# An antibody against a putative phage repressor from Nonomuraea

A tryptophan on a strand of this putative Nonomuraea phage repressor rests against the starting antibody's light chain (LC), while the heavy chain (HC) meets acidic loops and a short aromatic helix. All structures and binding outcomes here come from computation, not measurement.

Target: MTMRVRVEGDSMRPALVPGDWLLVRRGATVHPGDLVVARLPDDPDRLIVKRAQWHGADGWWLESDNQRASGRRDSWDFGPVQDIVGRVVLRYWPLLRRAPGKR

Starting Fv: VH: QVQLVESGGGVVRPGRSLRLSCAASGFTFSSHSMNWVRQAPGKGLEWVAYINSRGNIIYYRDSVKGRFTISRDDSKNTLYLQMNSLRTEDTAVYYCARTPRFVIDSSGNRKTGSVWGLGTTVTVSS VL: DIVMTQSPLSLSVTPGEPASISCRSSQSLQQSPEHNLLDWYLQKPGHSPQLLIYLGSNRASGVPDRFSGSGSGTEYTLKISRVEAEDVGVYYCMQYGKFPKTFGQGTKLEIK

The two are predicted to dock like this:
């Protein structure tokens, strides 16, 4: 099952910029380096897009690609995340930019 | 000041129940996963249970599954452990502990938030 | 379950001398070249545990630089370069690679 998510904010520059639209495979297996969608821990109605780094008992350590961005939220703020919504499989808008992937 | 305070410990006979509470202050409780850890008299530390920030992912050590229930009430900034069918081997000091945050500042220096309560004592004896 | 084995279980040290505590895991705790999912804690007499080292080798805030953690895979070491009287207590390693989280048996450090 897939879903569509629009990028807001600068936390995932340069791979993703505000206004990018992403196709997300819900429940997909996550590997280190994948882009994922997760819920913001203190505001679970808000979805965030981060890079999965490593996995332990407490969940996935998620990081912003742009650590200098103001207002970024990642595992340095909220710790590892157990419940990943899905894996980003494609940036489909605007057309013909490099697809999101492992770094 | 970041703080966790446990309460609800006591002396009970085997087969009875207790409910432990852990009151959190000085941080955004709803964004943190939490643990219960216990320590029997003169013994080492033993992890008991985990609950994630949303409350939808929970784990227990095998010896307490089916008897203990971890829960949280984010509106009260409180973590709970309901302990049913208590046994003498459950005798311990029970700590609530926030899962550590691992922060690297702009200079590359580590800052780490490890927060444990002072513990509450549960004694199960006939 | 991942079994954590500490040695020694008891250690008596002259002030100013070094100390070394080892911890072996029954499975690898290494998730990346730099991320080993193991913490070290100190429990001082009458106190709750306090974090010393996280991710195998990183000192927690406020921990003196005489404490260091090293190791990878299944073998980990906590070193204290010069033991001080305030270092007395029980040291635990703890893995968080998978549930259940598990501690070593503890190493009691005393001053001679």
């Amino acid at each position: 099952m897939t879903m569509r998510v629009r990028v807001e904010g600068d936390s995932m520059r340069p791979a993703l910029v505000p206004g990018d639209w992403l196709l997300v495979r819900r429940g997909a297996t996550v590997h280190p380096g994948d882009l994922v969608v997760a819920r913001l821990p203190d505001d679970p109605d808000r979805l965030i897009v981060k890079r999965a780094q490593w996995h332990g008992a407490d969940g996935w350590w998620l990081e912003s690609d742009n650590q200098r961005a103001s207002g970024r939220r990642d595992s340095w703020d909220f710790g590892p995340v157990q419940d990943i919504v899905g894996r980003v499989v494609l940036r489909y808008w605007p057309l013909l930019r490099r697809a999101p992937g492992k770094r | 000041q970041v703080q966790l305070v446990e309460s609800g410990g006591g002396v009970v006979r085997p087969g009875r129940s207790l409910r432990l509470s852990c009151a959190a202050s000085g941080f955004t409780f709803s964004s943190h996963s939490m643990n219960w850890v216990r320590q029997a008299p003169g013994k080492g530390l033993e992890w008991v249970a985990y609950i994630n920030s949303r409350g939808n992912i929970i784990y227990y050590r095998d010896s307490v599954k089916g008897r203990f229930t971890i829960s949280r009430d984010d509106s009260k900034n409180t973590l709970y452990l309901q302990m049913n069918s208590l046994r003498t081997e459950d005798t311990a000091v029970y700590y609530c502990a926030r899962t550590p945050r691992f922060v690297i500042d702009s200079s590359g220096n580590r800052k780490t938030g490890s927060v444990w309560g002072l513990g509450t004592t549960v004694t199960v004896s006939s | 379950d991942i079994v954590m084995t500490q040695s020694p279980l008891s250690l008596s040290v002259t002030p100013g001398e070094p100390a070394s505590i080892s911890c072996r895991s029954s499975q690898s705790l290494q998730q990346s070249p730099e991320h080993n999912l193991l913490d070290w804690y100190l429990q001082k007499p009458g106190h709750s545990p306090q974090l010393l080292i996280y991710l195998g080798s990183n000192r927690a805030s406020g921990v003196p630089d005489r404490f260091s953690g090293s190791g990878s895979g299944t073998e980990y070491t906590l070193k204290i370069s010069r033991v001080e009287a305030e270092d007395v207590g029980v040291y635990y390693c703890m893995q968080y690679g998978k549930f259940p989280k598990t501690f070593g048996q503890g190493t009691k450090l005393e001053i001679k």

Numbering is sequential along each chain, and residues without HC or LC belong to the target. Each mutant is made from and compared with the reference, the best design so far.

## The A57 loop and the heavy-chain edge

What does LC G97M do in CDR-L3?

It is predicted to stabilize the complex, and the mutant becomes the reference. Glycine and methionine make the same backbone hydrogen bond with A57, so contacts do not explain the gain. Replacing flexible glycine may steady the loop.

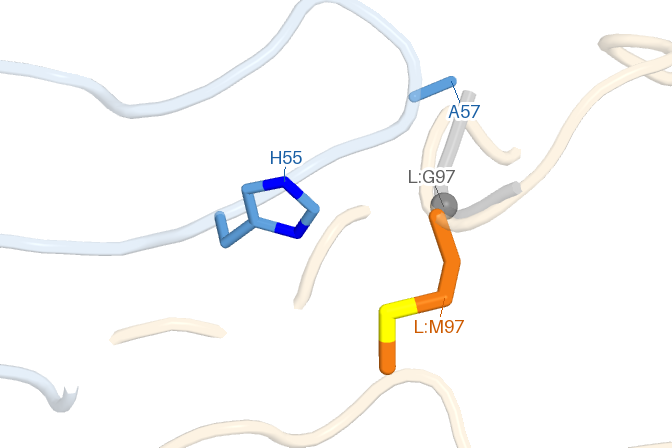
LC G97M beside H55 and A57, with the old side chain gray, the new one orange and target residues blue. Throughout, dashed lines are the polar contacts of just the one model drawn; the description keeps to bonds found in a majority of the models.

How does HC I57D fare in CDR-H2?

Computed binding stays about level, so isoleucine remains. Either side chain lies against Q82, suggesting that this contact need not be hydrophobic. Elsewhere, HC R110 gains a salt bridge with D77, while HC F102 leaves W61.

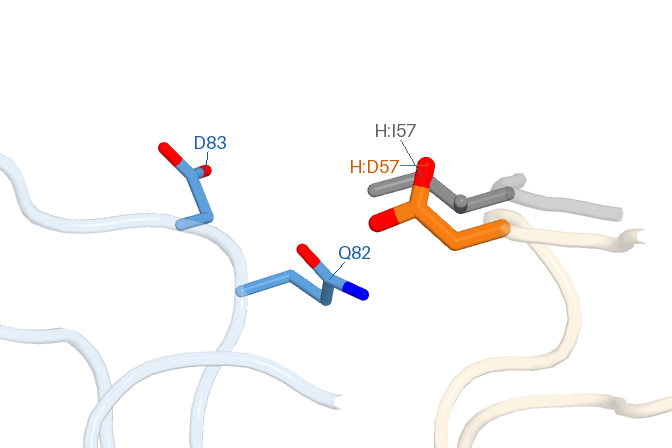
HC I57D with Q82 and D83.

What follows from HC H32F in CDR-H1?

The modelled interaction is essentially unchanged, and the mutation is dropped. Histidine hydrogen-bonds to the D77 backbone and leans on F78, whereas phenylalanine only grazes D77. A new hydrogen bond from HC N52 to Q82 may compensate.

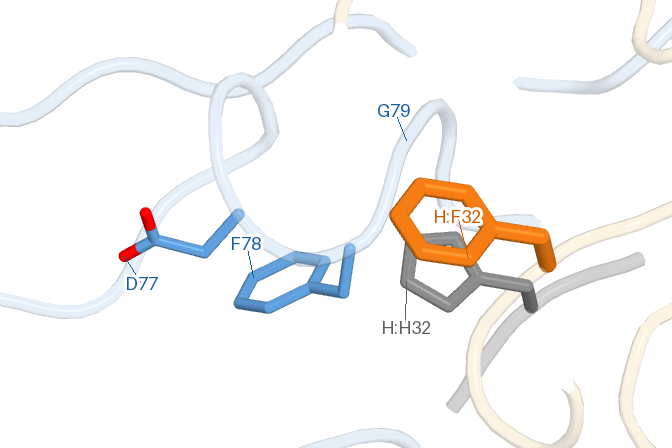
HC H32F near D77, F78 and G79.

What if HC Y50N is paired with LC S32T?

The pair is predicted to improve binding, and both carry forward. In CDR-H2, asparagine gives up tyrosine's hydrogen bond to Q82 and most of its contact with D58. In CDR-L1, threonine reaches P32, where serine had no lasting partner. Its extra methyl group may help, but neither mutation is tested alone.

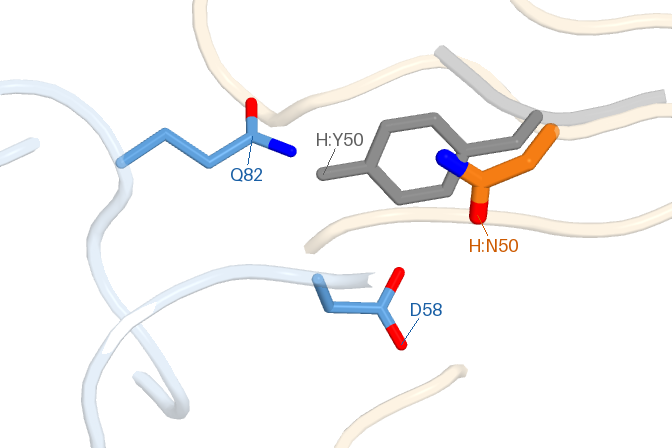
HC Y50N with D58 and Q82.

## Charged contacts and the W54 strand

What happens with HC R54Y and HC R110F?

Computed binding goes down, so both arginines stay. In CDR-H2, tyrosine trades the D83 salt bridge for contact with P44. In CDR-H3, phenylalanine still meets W76 and removes a positive charge near R72, but forfeits the D74 salt bridge and Q67 hydrogen bond. Lost charge pairing is a plausible cause.

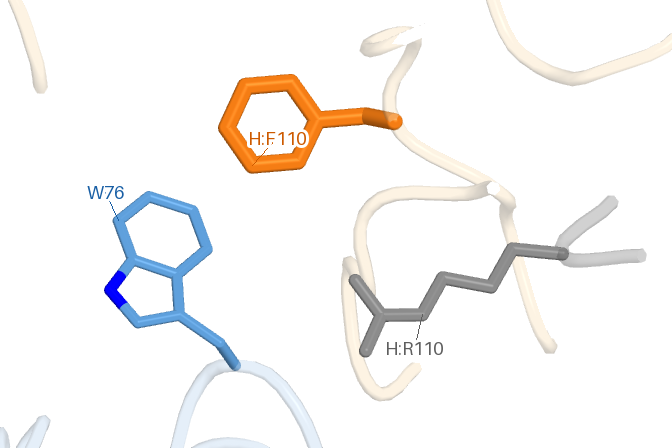
HC R110F beside W76, with the old binder overlaid on the new pose.

How do HC R54I, HC T99A and LC M97E act together?

They are predicted to destabilize the complex and are discarded. Isoleucine touches D83 but cannot pair with its charge, alanine in CDR-H3 scarcely reaches D58, and glutamate preserves the backbone bond to A57. Losing the D83 salt bridge again accompanies a decline, though its share is unresolved.

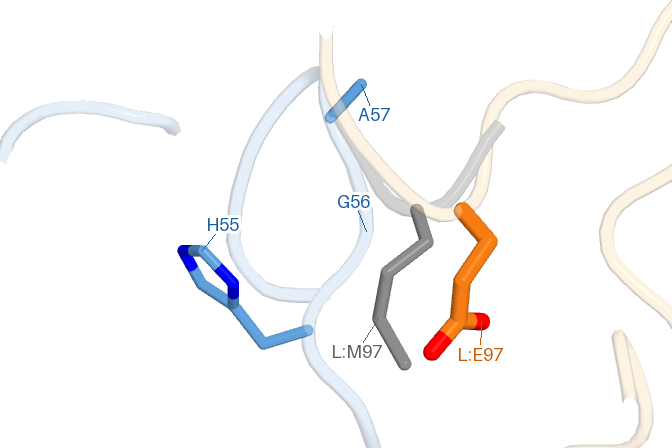
LC M97E alongside H55, G56 and A57.

What comes of LC T32I with LC H35N in CDR-L1?

The modelled interaction gets weaker, leaving the reference in place. Isoleucine contacts W54 instead of P32, while asparagine largely loses histidine's contact with W54. The broad indole may prefer a ring at LC 35, although the HC R110 salt bridge to D74 also disappears.

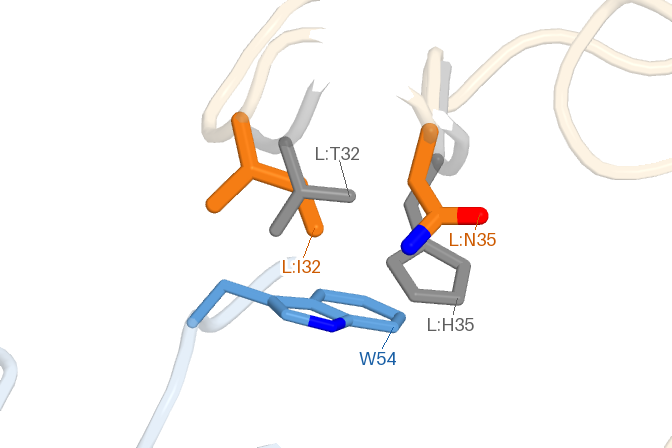
LC T32I and LC H35N around W54, with the old binder overlaid on the new pose.

And LC Y96V with LC F99A in CDR-L3?

This mutant is predicted to bind worse and is set aside. Valine keeps the backbone bond to A57 but lacks tyrosine's contact with W54. Alanine only brushes A57, which phenylalanine covered, and the pose shifts. Removing both rings may leave the loop poorly supported.

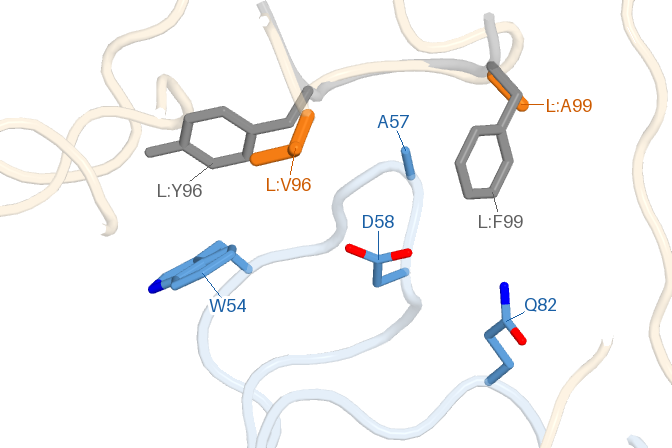
LC Y96V and LC F99A with W54, A57, D58 and Q82.

## The heavy chain around D58 and the helix

Does HC T99S alter the picture?

Predicted binding hardly moves, and threonine stays. Serine hydrogen-bonds to D58 where threonine rested against it, apparently an even exchange between small hydroxyl-bearing residues.

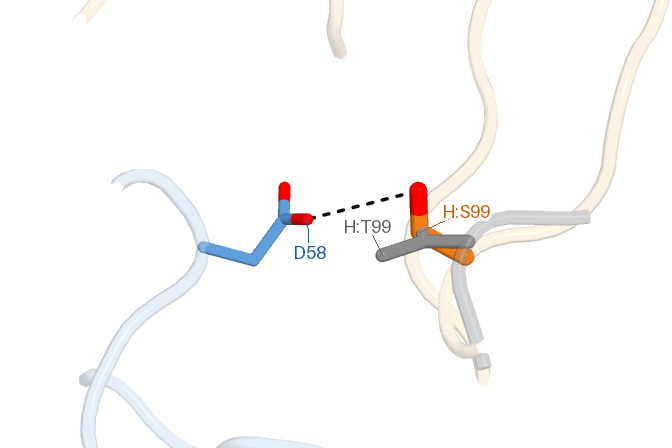
HC T99S next to D58.

What does HC H32F do alongside HC F102Y?

The complex is predicted to be about as stable, so neither is kept. HC H32 now only skims D77 and F78, leaving little to lose when phenylalanine disengages. In CDR-H3, tyrosine retains W76 and adds W61, suggesting that either aromatic ring suits these tryptophans.

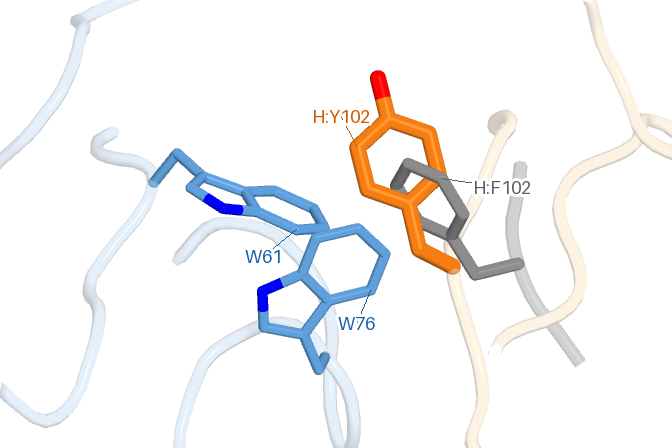
HC F102Y with W61 and W76.

What results from HC S31D, HC N52D and LC F99I?

The combination is predicted to impair binding and is not retained. HC D31 loses serine's contact with F78 and sits near the negative D42, while HC D52 loses asparagine's hydrogen bond to Q82. LC I99 still meets A57. Adding carboxylates against an acidic surface is a likely, though unisolated, cause.

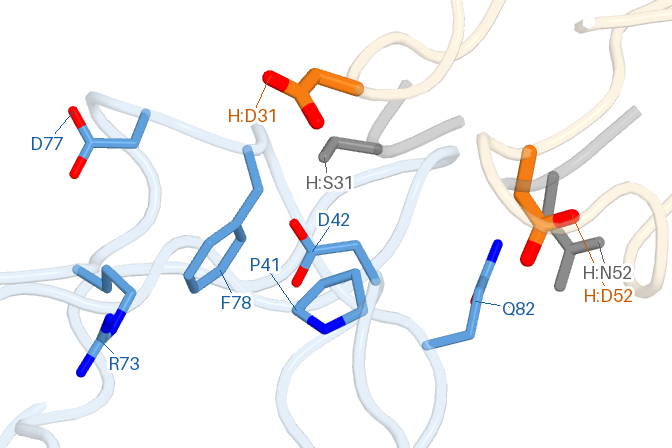
HC S31D and HC N52D with target residues including D42, D77, F78 and Q82.

## The light chain around W54 and A57

How does LC Q31Y compare in CDR-L1?

Computed binding is much the same, so glutamine remains. Tyrosine keeps contact with W54 and H55 and adds P32, but sacrifices the hydrogen bond to the H55 backbone. These effects may cancel.

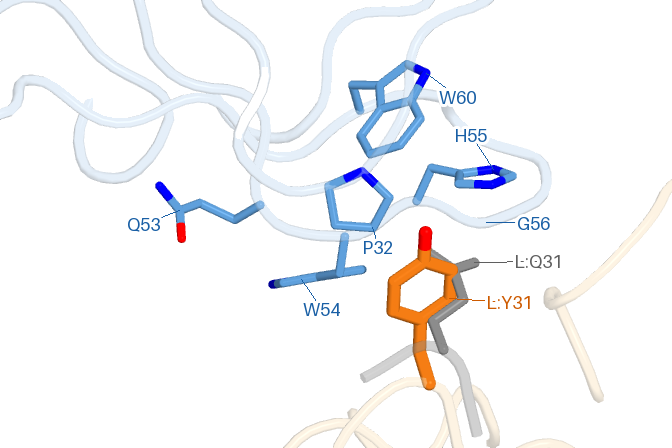
LC Q31Y with target residues including P32, W54 and H55.

What about its neighbour, LC T32R?

The modelled interaction holds steady, as does the reference. Arginine leaves P32 to lie against W54, hydrogen-bond to Q53 and form a salt bridge with E63. However, the pose shifts and HC F102 loses W76, so local gains may be offset elsewhere.

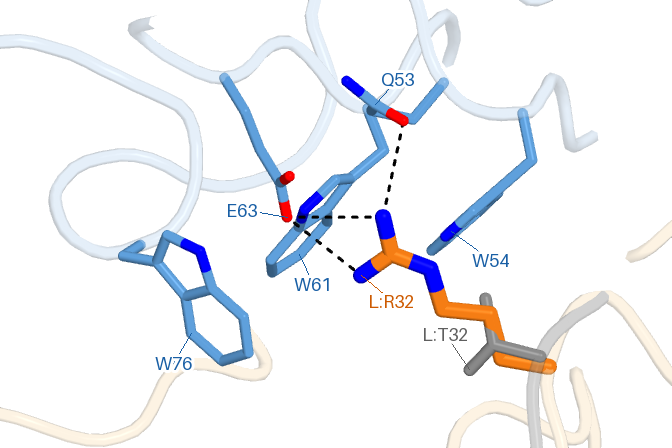
LC T32R near Q53, W54 and E63, with the old binder overlaid on the new pose.

What is the effect of LC H35F, LC Y96T and LC M97L?

Computed binding goes up, and this mutant becomes the reference. Phenylalanine spans W54 and W76, whereas histidine met only W54. Threonine gives up tyrosine's W54 contact, but it and leucine preserve the backbone bonds to A57. A nonpolar ring joining the tryptophans could explain the gain, though the mutations are only tested together.

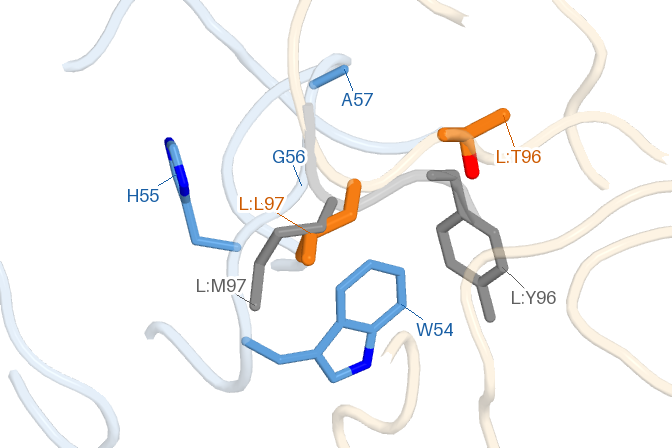
LC Y96T and LC M97L beside W54, H55, G56 and A57.

Where does LC F99R lead?

It is predicted to destabilize the complex, so phenylalanine stays. Arginine maintains contact with A57 and adds a hydrogen bond to its backbone, so local contacts do not explain the decline. Partly burying a charge may be costly, and HC N56 and HC I57 both lose D83.

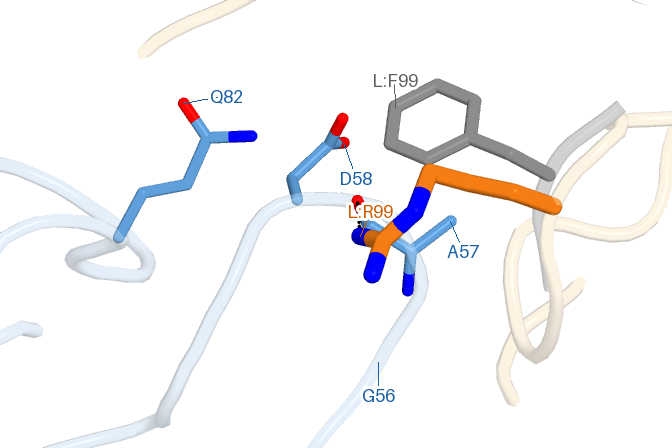
LC F99R with G56, A57, D58 and Q82.

## The whole interface

The best design carries HC Y50N with LC S32T, LC H35F, LC Y96T and LC G97L. It is predicted to bind far better than the start, with a confidently modelled interface.

Final Fv: VH: QVQLVESGGGVVRPGRSLRLSCAASGFTFSSHSMNWVRQAPGKGLEWVANINSRGNIIYYRDSVKGRFTISRDDSKNTLYLQMNSLRTEDTAVYYCARTPRFVIDSSGNRKTGSVWGLGTTVTVSS VL: DIVMTQSPLSLSVTPGEPASISCRSSQSLQQTPEFNLLDWYLQKPGHSPQLLIYLGSNRASGVPDRFSGSGSGTEYTLKISRVEAEDVGVYYCMQTLKFPKTFGQGTKLEIK

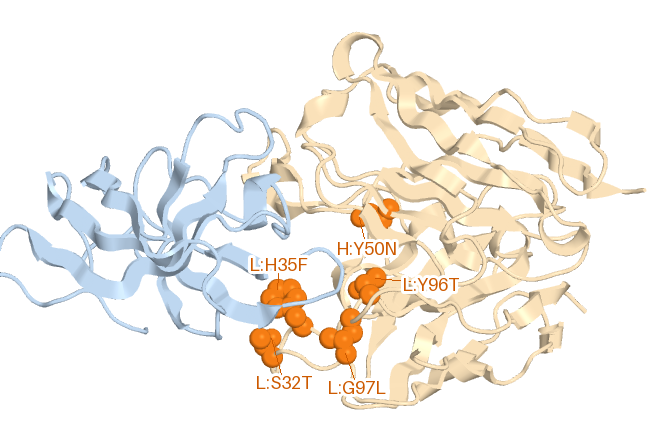
The final complex, with the target pale blue, the binder pale orange and side chains that differ from the start as orange spheres.

The predictions favor nonpolar cover for the target's tryptophans: LC F35, LC L37 and LC L55 around W54, and an aromatic ring at HC 102 against W61 and W76. At A57, they favor backbone hydrogen bonds from LC 96 and LC 97, with methionine or leucine at the latter and phenylalanine at LC 99. The acidic loops suit positive partners, LC K101 for D58 and HC R54 for D83.

They disfavor arginine at LC 99. Less certainly, since these mutations come in combinations, they also argue against replacing HC R54 or HC R110 with uncharged residues, placing aspartates at HC 31 and HC 52, and shrinking LC 35 or LC 99.